# Designing a minibinder against a YwqK family antitoxin

The target is the toxin-antitoxin system YwqK family antitoxin from Rhodospirillales.

Target sequence: MGLFEWIVLGQIMLLLYASNHITKQLGFIFEKLNEQTPIISIEDLVEREGLKYVKFTDIPLTGPAEGKDEDGFFVKRNYKDGKLNGVYEYYDNKGQLDSKRTYRNGELV

Starting binder sequence: SAREKRDLKIDLRDSRQSGANYRAAVARGGVDPAEAAHHISLLNNMAEKLQAGGVDIDPIPLDADPEDVFELNDRVEQALLERLAAA

Predicted structure:
């Protein structure tokens, strides 16, 4: 088997590898799209009796929310049953993570 | 600065939430020592930041009596409010 045949076989193997890799990445992307959780804007939240709700709803928020706070800084908050639960991230004016705090049942951990 | 003002507001909110939980626990007839130490540790951390900023305020022991915890909580809250008004 000559040098030309080895080069052609190598090129075929690379194409098969790349095709398999692309197929796996497409499968991963579709899986992530199916697992995507809606993120609520902080502007759509209201507080009633110490709990956070999406406005015009009766169920306390569970899930992530993000947007600008009252001082204009971007934040990402996590809620469970209307209370802060999980990581709360504060961003600076350049869009970089500035600081974070972790909460459980509304209380700083 | 705007960042300092934001950080003071966050500290104030967290202090008030932890203080309300602590007061409710005391009202129920006592507080779990680990829960008390958590609240006191939060207050002490805030007190140290305020002290570094020039406020005359000192941390307390993690096993302090409720009266001392209430007093520190009130002093931390007052100091945060004063700094917010000045910011």
């Amino acid at each position: 088997m000559g040098l030309f045949e080895w080069i052609v076989l190598g090129q075929i193997m690379l194409l098969l590898y790349a095709s398999n890799h692309i197929t796996k990445q497409l499968g991963f992307i579709f899986e992530k799209l199916n697992e995507q959780t809606p993120i609520i804007s902080i502007e759509d939240l209201v507080e009633r009796e110490g709990l956070k709700y999406v406005k015009f709803t009766d169920i306390p928020l569970t899930g992530p929310a993000e947007g600008k706070d009252e001082d204009g800084f971007f934040v990402k908050r996590n809620y469970k049953d209307g209370k802060l639960n999980g990581v709360y991230e504060y961003y600076d004016n350049k869009g970089q993570l500035d600081s974070k705090r972790t909460y459980r049942n509304g209380e700083l951990v | 600065s705007a960042r300092e003002k934001r950080d003071l507001k966050i500290d104030l909110r967290d202090s008030r939430q932890s203080g309300a939980n602590y007061r409710a626990a005391v009202a129920r007839g006592g507080v779990d020592p680990a829960e008390a130490a958590h609240h006191i540790s939060l207050l002490n951390n805030m007190a140290e930041k305020l002290q570094a900023g020039g406020v005359d305020i000192d941390p307390i022991p993690l096993d302090a009596d409720p009266e001392d915890v209430f007093e520190l909580n009130d002093r931390v809250e007052q100091a945060l409010l004063e700094r917010l008004a000045a910011a």

All structures and binding outcomes here are computed predictions, not measurements.

## Round 1

Binder Arg13 hydrogen-bonds to target Tyr90 and Tyr103, while binder Asp14 forms a salt bridge with target Arg101, hydrogen-bonds to Tyr103 and touches Leu108. What does R13M+D14F do?

Predicted affinity decreases sharply, and no reliable binding arrangement emerges. These hydrophobic side chains probably cannot replace the first helix's polar links.

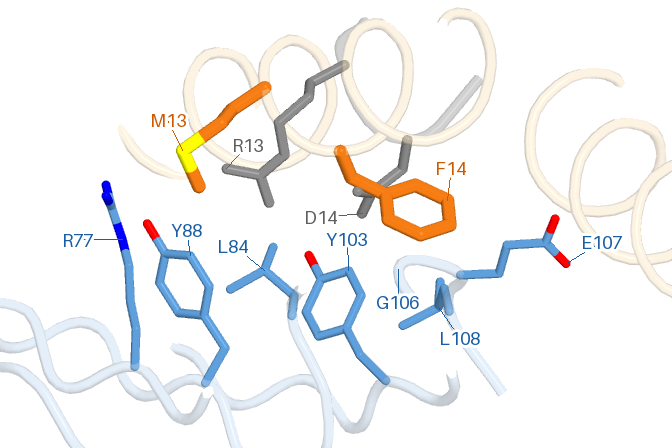
R13M+D14F, with old side chains gray, new ones orange and target residues, including Tyr103 and Leu108, blue. Dashes in these pictures mark polar contacts in a single prediction; the text counts only contacts that most of the models share.

## Round 2

Binder Lys9 pairs with target Asp71, whereas binder Lys5 and loop residue Asp56 make no steady contact. How does K5R+K9R+D56G fare?

It outperforms the start in silico and becomes the current lead. Arg9 keeps the salt bridge, Arg5 grazes target Asp71, and Gly56 stays off the interface. Arginine's broad charged tip may suit this acidic loop, though no change is tested alone.

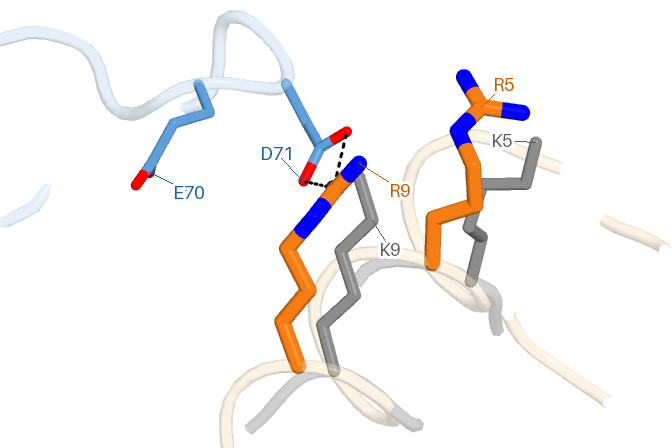
K5R+K9R beside target Glu70 and Asp71.

## Round 3

Binder Arg6 lies against target Asp71, Phe73 and Tyr90, bonds to the Tyr91 backbone and pairs with Asp98. Binder Asp11 pairs with target Arg101. What follows from R6V+D11W?

The variant is computed to be highly unfavorable and cannot be placed with confidence. Losing both salt bridges is a likely cause.

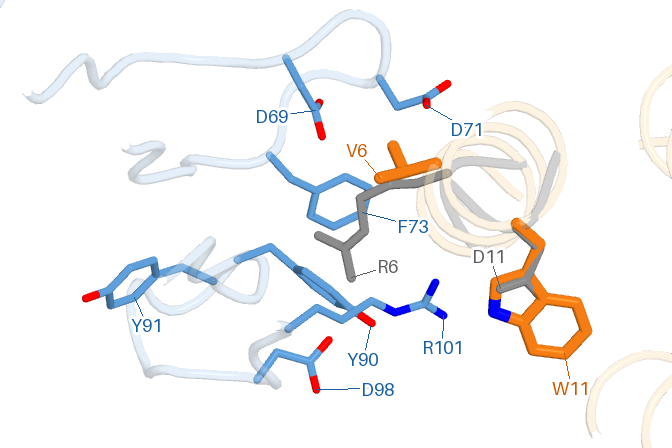
R6V+D11W overlaid on the earlier pose, near target Phe73, Asp98 and Arg101.

## Round 4

In the binder's first helix, Arg3 pairs with target Asp98, Asp7 has no steady partner, and Gln17 brushes target Gly106 and Glu107. What about R3E+D7P+Q17S?

It badly underperforms the current lead in silico, leaving its position uncertain. Glutamate may repel target Asp98, and proline may distort the helix.

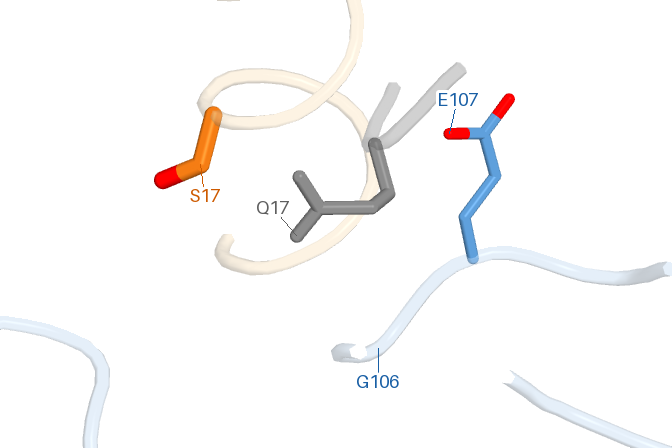
Q17S overlaid on the earlier pose, near target Gly106 and Glu107.

## Round 5

Binder Arg9 pairs with target Asp71, and binder Ile10 rests on target Tyr90 and Arg101. From the second helix, His38 bonds to the target's Leu108 backbone and touches Val109. How does R9K+I10A+H38F compare?

It is predicted to bind more weakly. Lys9 keeps the salt bridge, and Ala10 touches target Arg101, adding a backbone hydrogen bond. Phe38 contacts target Leu108 and Val109 without histidine's hydrogen bond, a loss that may contribute. Binder Arg6 also loses its bond to target Tyr91.

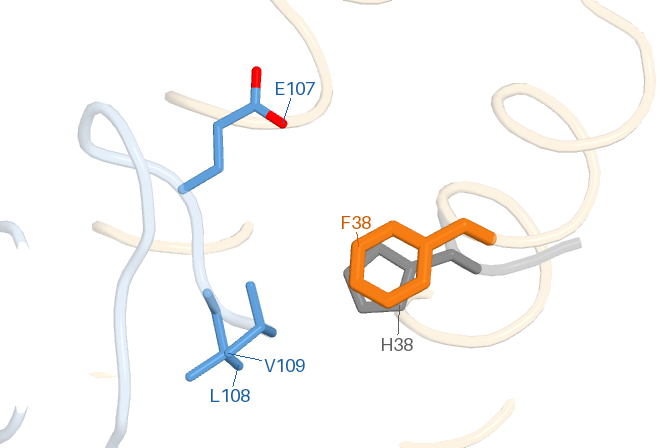
H38F beside target Leu108 and Val109.

## Round 6

Neither binder Arg28 nor third-helix Phe70 steadily touches the target. What is the effect of R28S+F70Y?

Predicted affinity is about the same, so the current lead stays. Both replacements remain off the interface, probably explaining the tolerance, although binder Ser18 stops resting against target Glu107.

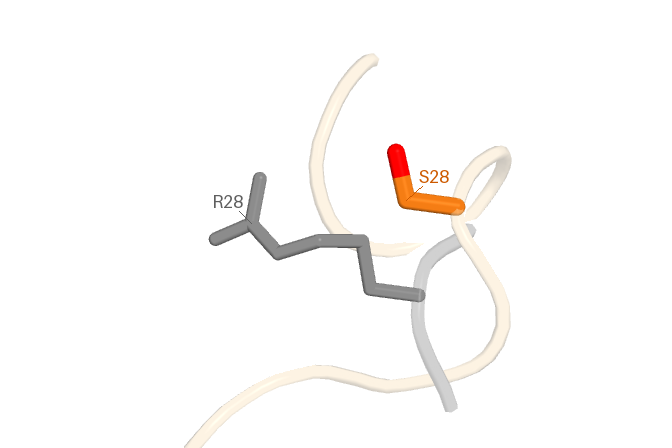
R28S, with no target residue close enough to draw.

## Round 7

Binder Arg5 lightly contacts target Asp71, binder Asp11 pairs with target Arg101, and binder Gln17 skims target Gly106 and Glu107. Where does R5H+D11S+Q17S lead?

Predicted affinity decreases steeply, with no dependable placement. Losing the Asp11 salt bridge is the likeliest cause, since the other contacts are marginal.

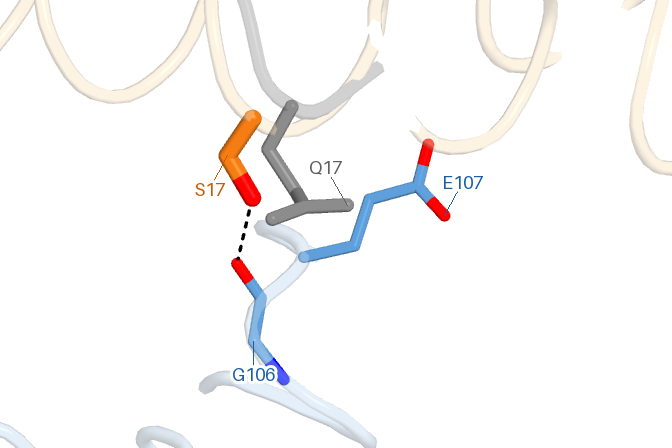
Q17S beside target Gly106 and Glu107.

## Round 8

Binder Arg6 reaches target Phe73, Tyr90 and Asp98, among others. On the binder's second helix, Leu42 touches target Leu108 and Lys49 sits near the similarly charged target Arg101. What happens with R6G+L42M+K49E?

The combination is computed to be strongly unfavorable, and its docking is unresolved. Any electrostatic relief from Glu49 is perhaps outweighed by glycine removing a well-connected side chain and loosening the helix.

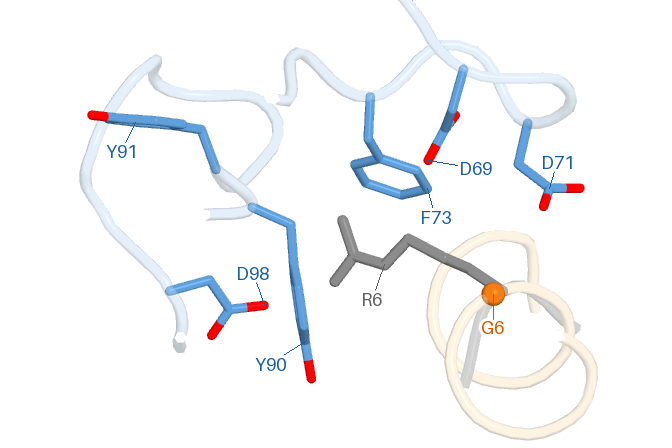
R6G overlaid on the earlier pose, near target Phe73, Tyr90 and Asp98.

## Round 9

With binder Arg5 grazing target Asp71 and binder Asp11 paired to target Arg101, what does R5K+D11T bring?

This variant underperforms in silico. Lys5 has no steady contact, while Thr11 hydrogen-bonds to target Arg101. A neutral bond seems an incomplete substitute for the charge pair, though the change at position 5 may also matter.

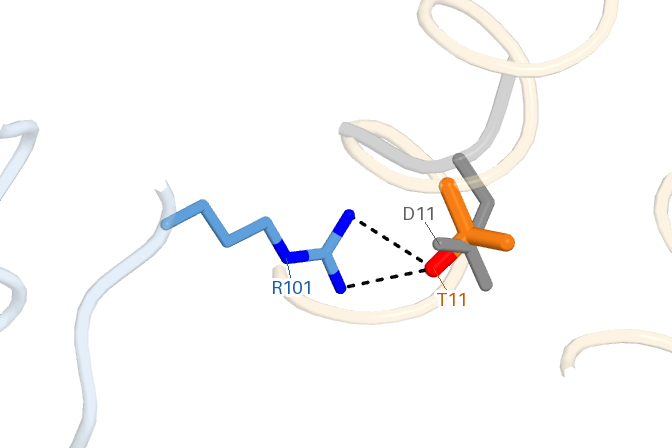
D11T beside target Arg101.

## Round 10

Binder Arg3 and Asp11 pair with target Asp98 and Arg101 respectively, and binder Arg13 hydrogen-bonds to target Tyr103. How does R3Y+D11N+R13D do?

Predicted affinity decreases. Tyr3 finds target Phe73, Asp92 and the Asn93 backbone, but Asn11 hardly reaches target Arg101 and Asp13 has no steady partner. Binder Leu42 also leaves target Leu108. Tyrosine's gains apparently fall short of these losses.

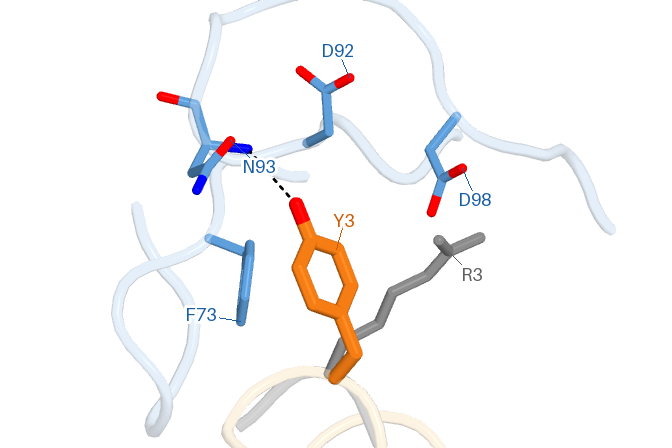
R3Y among target Phe73, Asp92, Asn93 and Asp98.

## Round 11

Near the binder's N-terminus, Ala2 touches target Phe73, Arg5 brushes target Asp71, and Asp7 has no steady contact. What comes of A2G+R5E+D7P?

It is predicted to bind far more weakly, without a trustworthy arrangement. Glycine and proline may fray the helix, while glutamate may repel target Asp71.

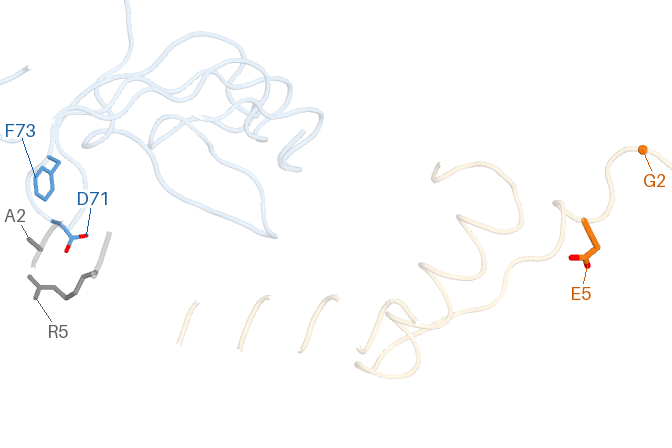
A2G+R5E overlaid on the earlier pose, near target Asp71 and Phe73.

## Round 12

Binder Ile10 lies against the target's strands at Tyr90 and Arg101, while binder Glu48 is off the interface. What does I10A+E48Q do?

Predicted affinity increases greatly, making this the current lead. Ala10 touches target Arg101 and forms a backbone hydrogen bond with it, while Gln48 makes no steady contact. Binder Arg3 gains target Phe73, although binder Arg6 loses its bond to target Tyr91 and binder His38 leaves target Val109.

A smaller side chain may let the helix settle closer. Yet I10A also appears in the unfavorable round 5, so either its companions there mask a benefit or E48Q contributes here in a way the contacts do not explain.

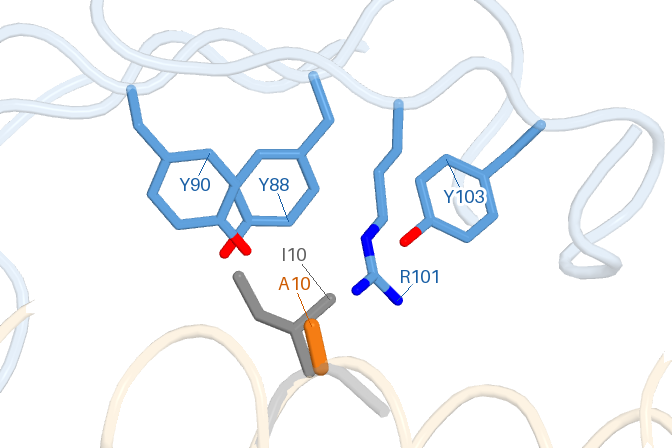
I10A among target Tyr88, Tyr90, Arg101 and Tyr103.

## Round 13

Binder Arg9 now pairs with both target Glu70 and Asp71. Binder Ala2 touches target Phe73, and binder His38 bonds to the target's Leu108 backbone. How does A2V+R9V+H38N fare?

It underperforms heavily in silico, and its contacts cannot be assigned reliably. Valine's inability to pair with the acidic loop is one plausible reason.

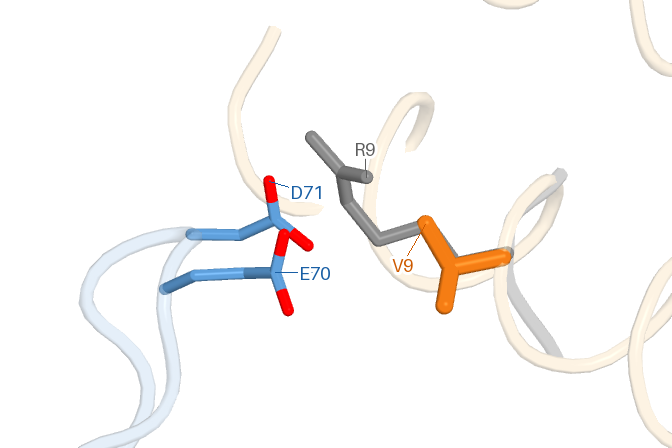
R9V overlaid on the earlier pose, near target Glu70 and Asp71.

## Round 14

Binder Arg3 engages target Phe73 and Asp98, while binder Asn21 hydrogen-bonds to target Glu107. What about R3V+N21K?

The pair is computed to be very unfavorable, with no clear binding mode. Valine cannot keep the salt bridge, and lysine, despite its complementary charge, may fit poorly beside target Glu107.

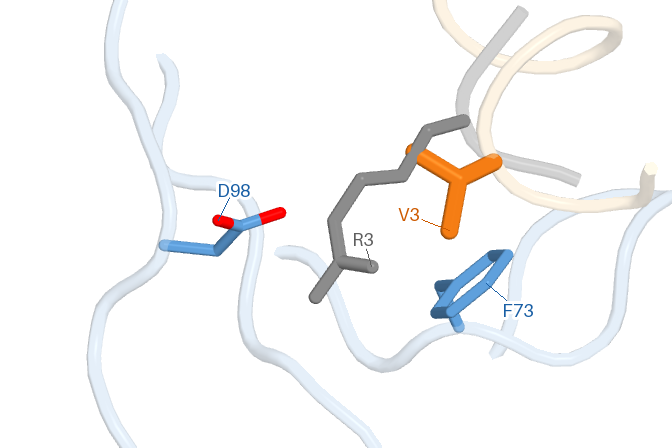
R3V beside target Phe73 and Asp98.

## Round 15

Binder Arg5 now forms a salt bridge with target Asp71, binder Ala10 sits against target Arg101, and binder Glu82 has no steady contact. What results from R5K+A10M+E82R?

Predicted affinity decreases markedly. Lys5 only grazes target Asp71, Met10 trades target Arg101 for Tyr88 and Tyr90, and Arg82 stays off the interface. Binder Arg13 loses its bond to target Tyr103, and binder Arg3 leaves target Phe73. Methionine's bulk may displace the helix, compounding the lost salt bridge.

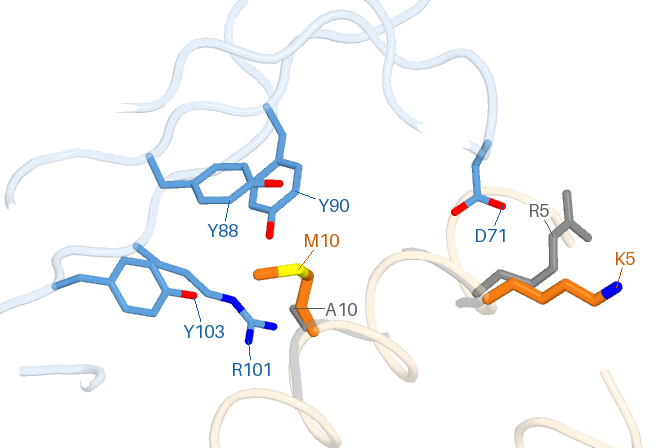
R5K+A10M near target Asp71, Tyr88, Tyr90 and Arg101.

## Round 16

Binder Asp11 and Asp14 both pair with target Arg101. Binder Arg13 touches target Leu84 and, like Asp14, hydrogen-bonds to target Tyr103. How does D11H+R13E+D14V compare?

It is predicted to bind much more weakly, and no convincing complex emerges. Removing both acidic partners of target Arg101 probably contributes.

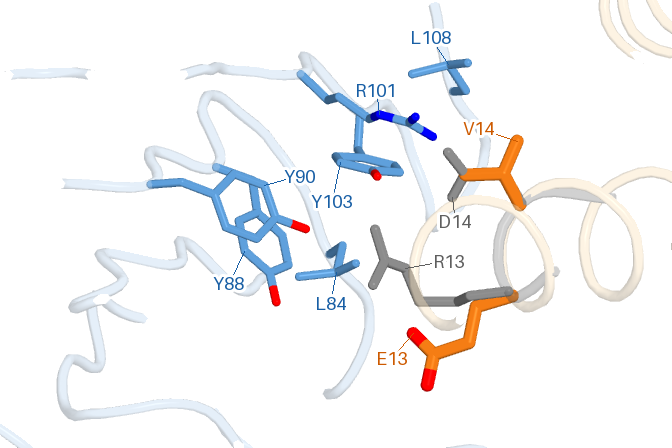
R13E+D14V overlaid on the earlier pose, near target Leu84, Arg101 and Tyr103.

## What the predictions favor

The best design comes from round 12, carries K5R+K9R+I10A+E48Q+D56G and is predicted to bind far more tightly than the start, through a confidently modelled interface.

Final binder sequence: SARERRDLRADLRDSRQSGANYRAAVARGGVDPAEAAHHISLLNNMAQKLQAGGVGIDPIPLDADPEDVFELNDRVEQALLERLAAA

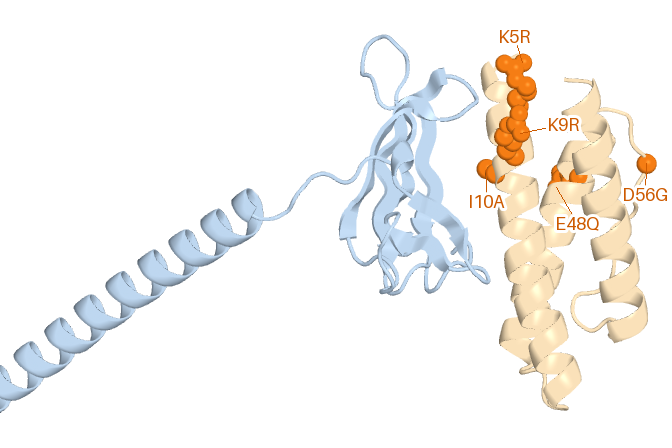
The final complex, with the target pale blue, the binder pale orange and side chains that differ from the start as orange spheres.

The predictions favor a first helix that matches the target's charges. Binder arginines at 5 and 9 meet the target's Glu70 and Asp71 loop, while those at 3 and 6 engage target Phe73 and Asp98. Binder Asp11 and Asp14 pair with target Arg101, with a small alanine at binder position 10 beside them.

Farther along, binder Arg13 and Asp14 hydrogen-bond to target Tyr103, and the binder's polar Ser18 and Asn21 to target Glu107. From the second helix, His38 offers target Leu108 a hydrogen bond and Leu42 a hydrophobic contact.

Because changes come in groups, individual preferences remain inferences. Still, the predictions disfavor variants that remove or reverse these charges, put methionine at position 10, or introduce proline or glycine early in the first helix.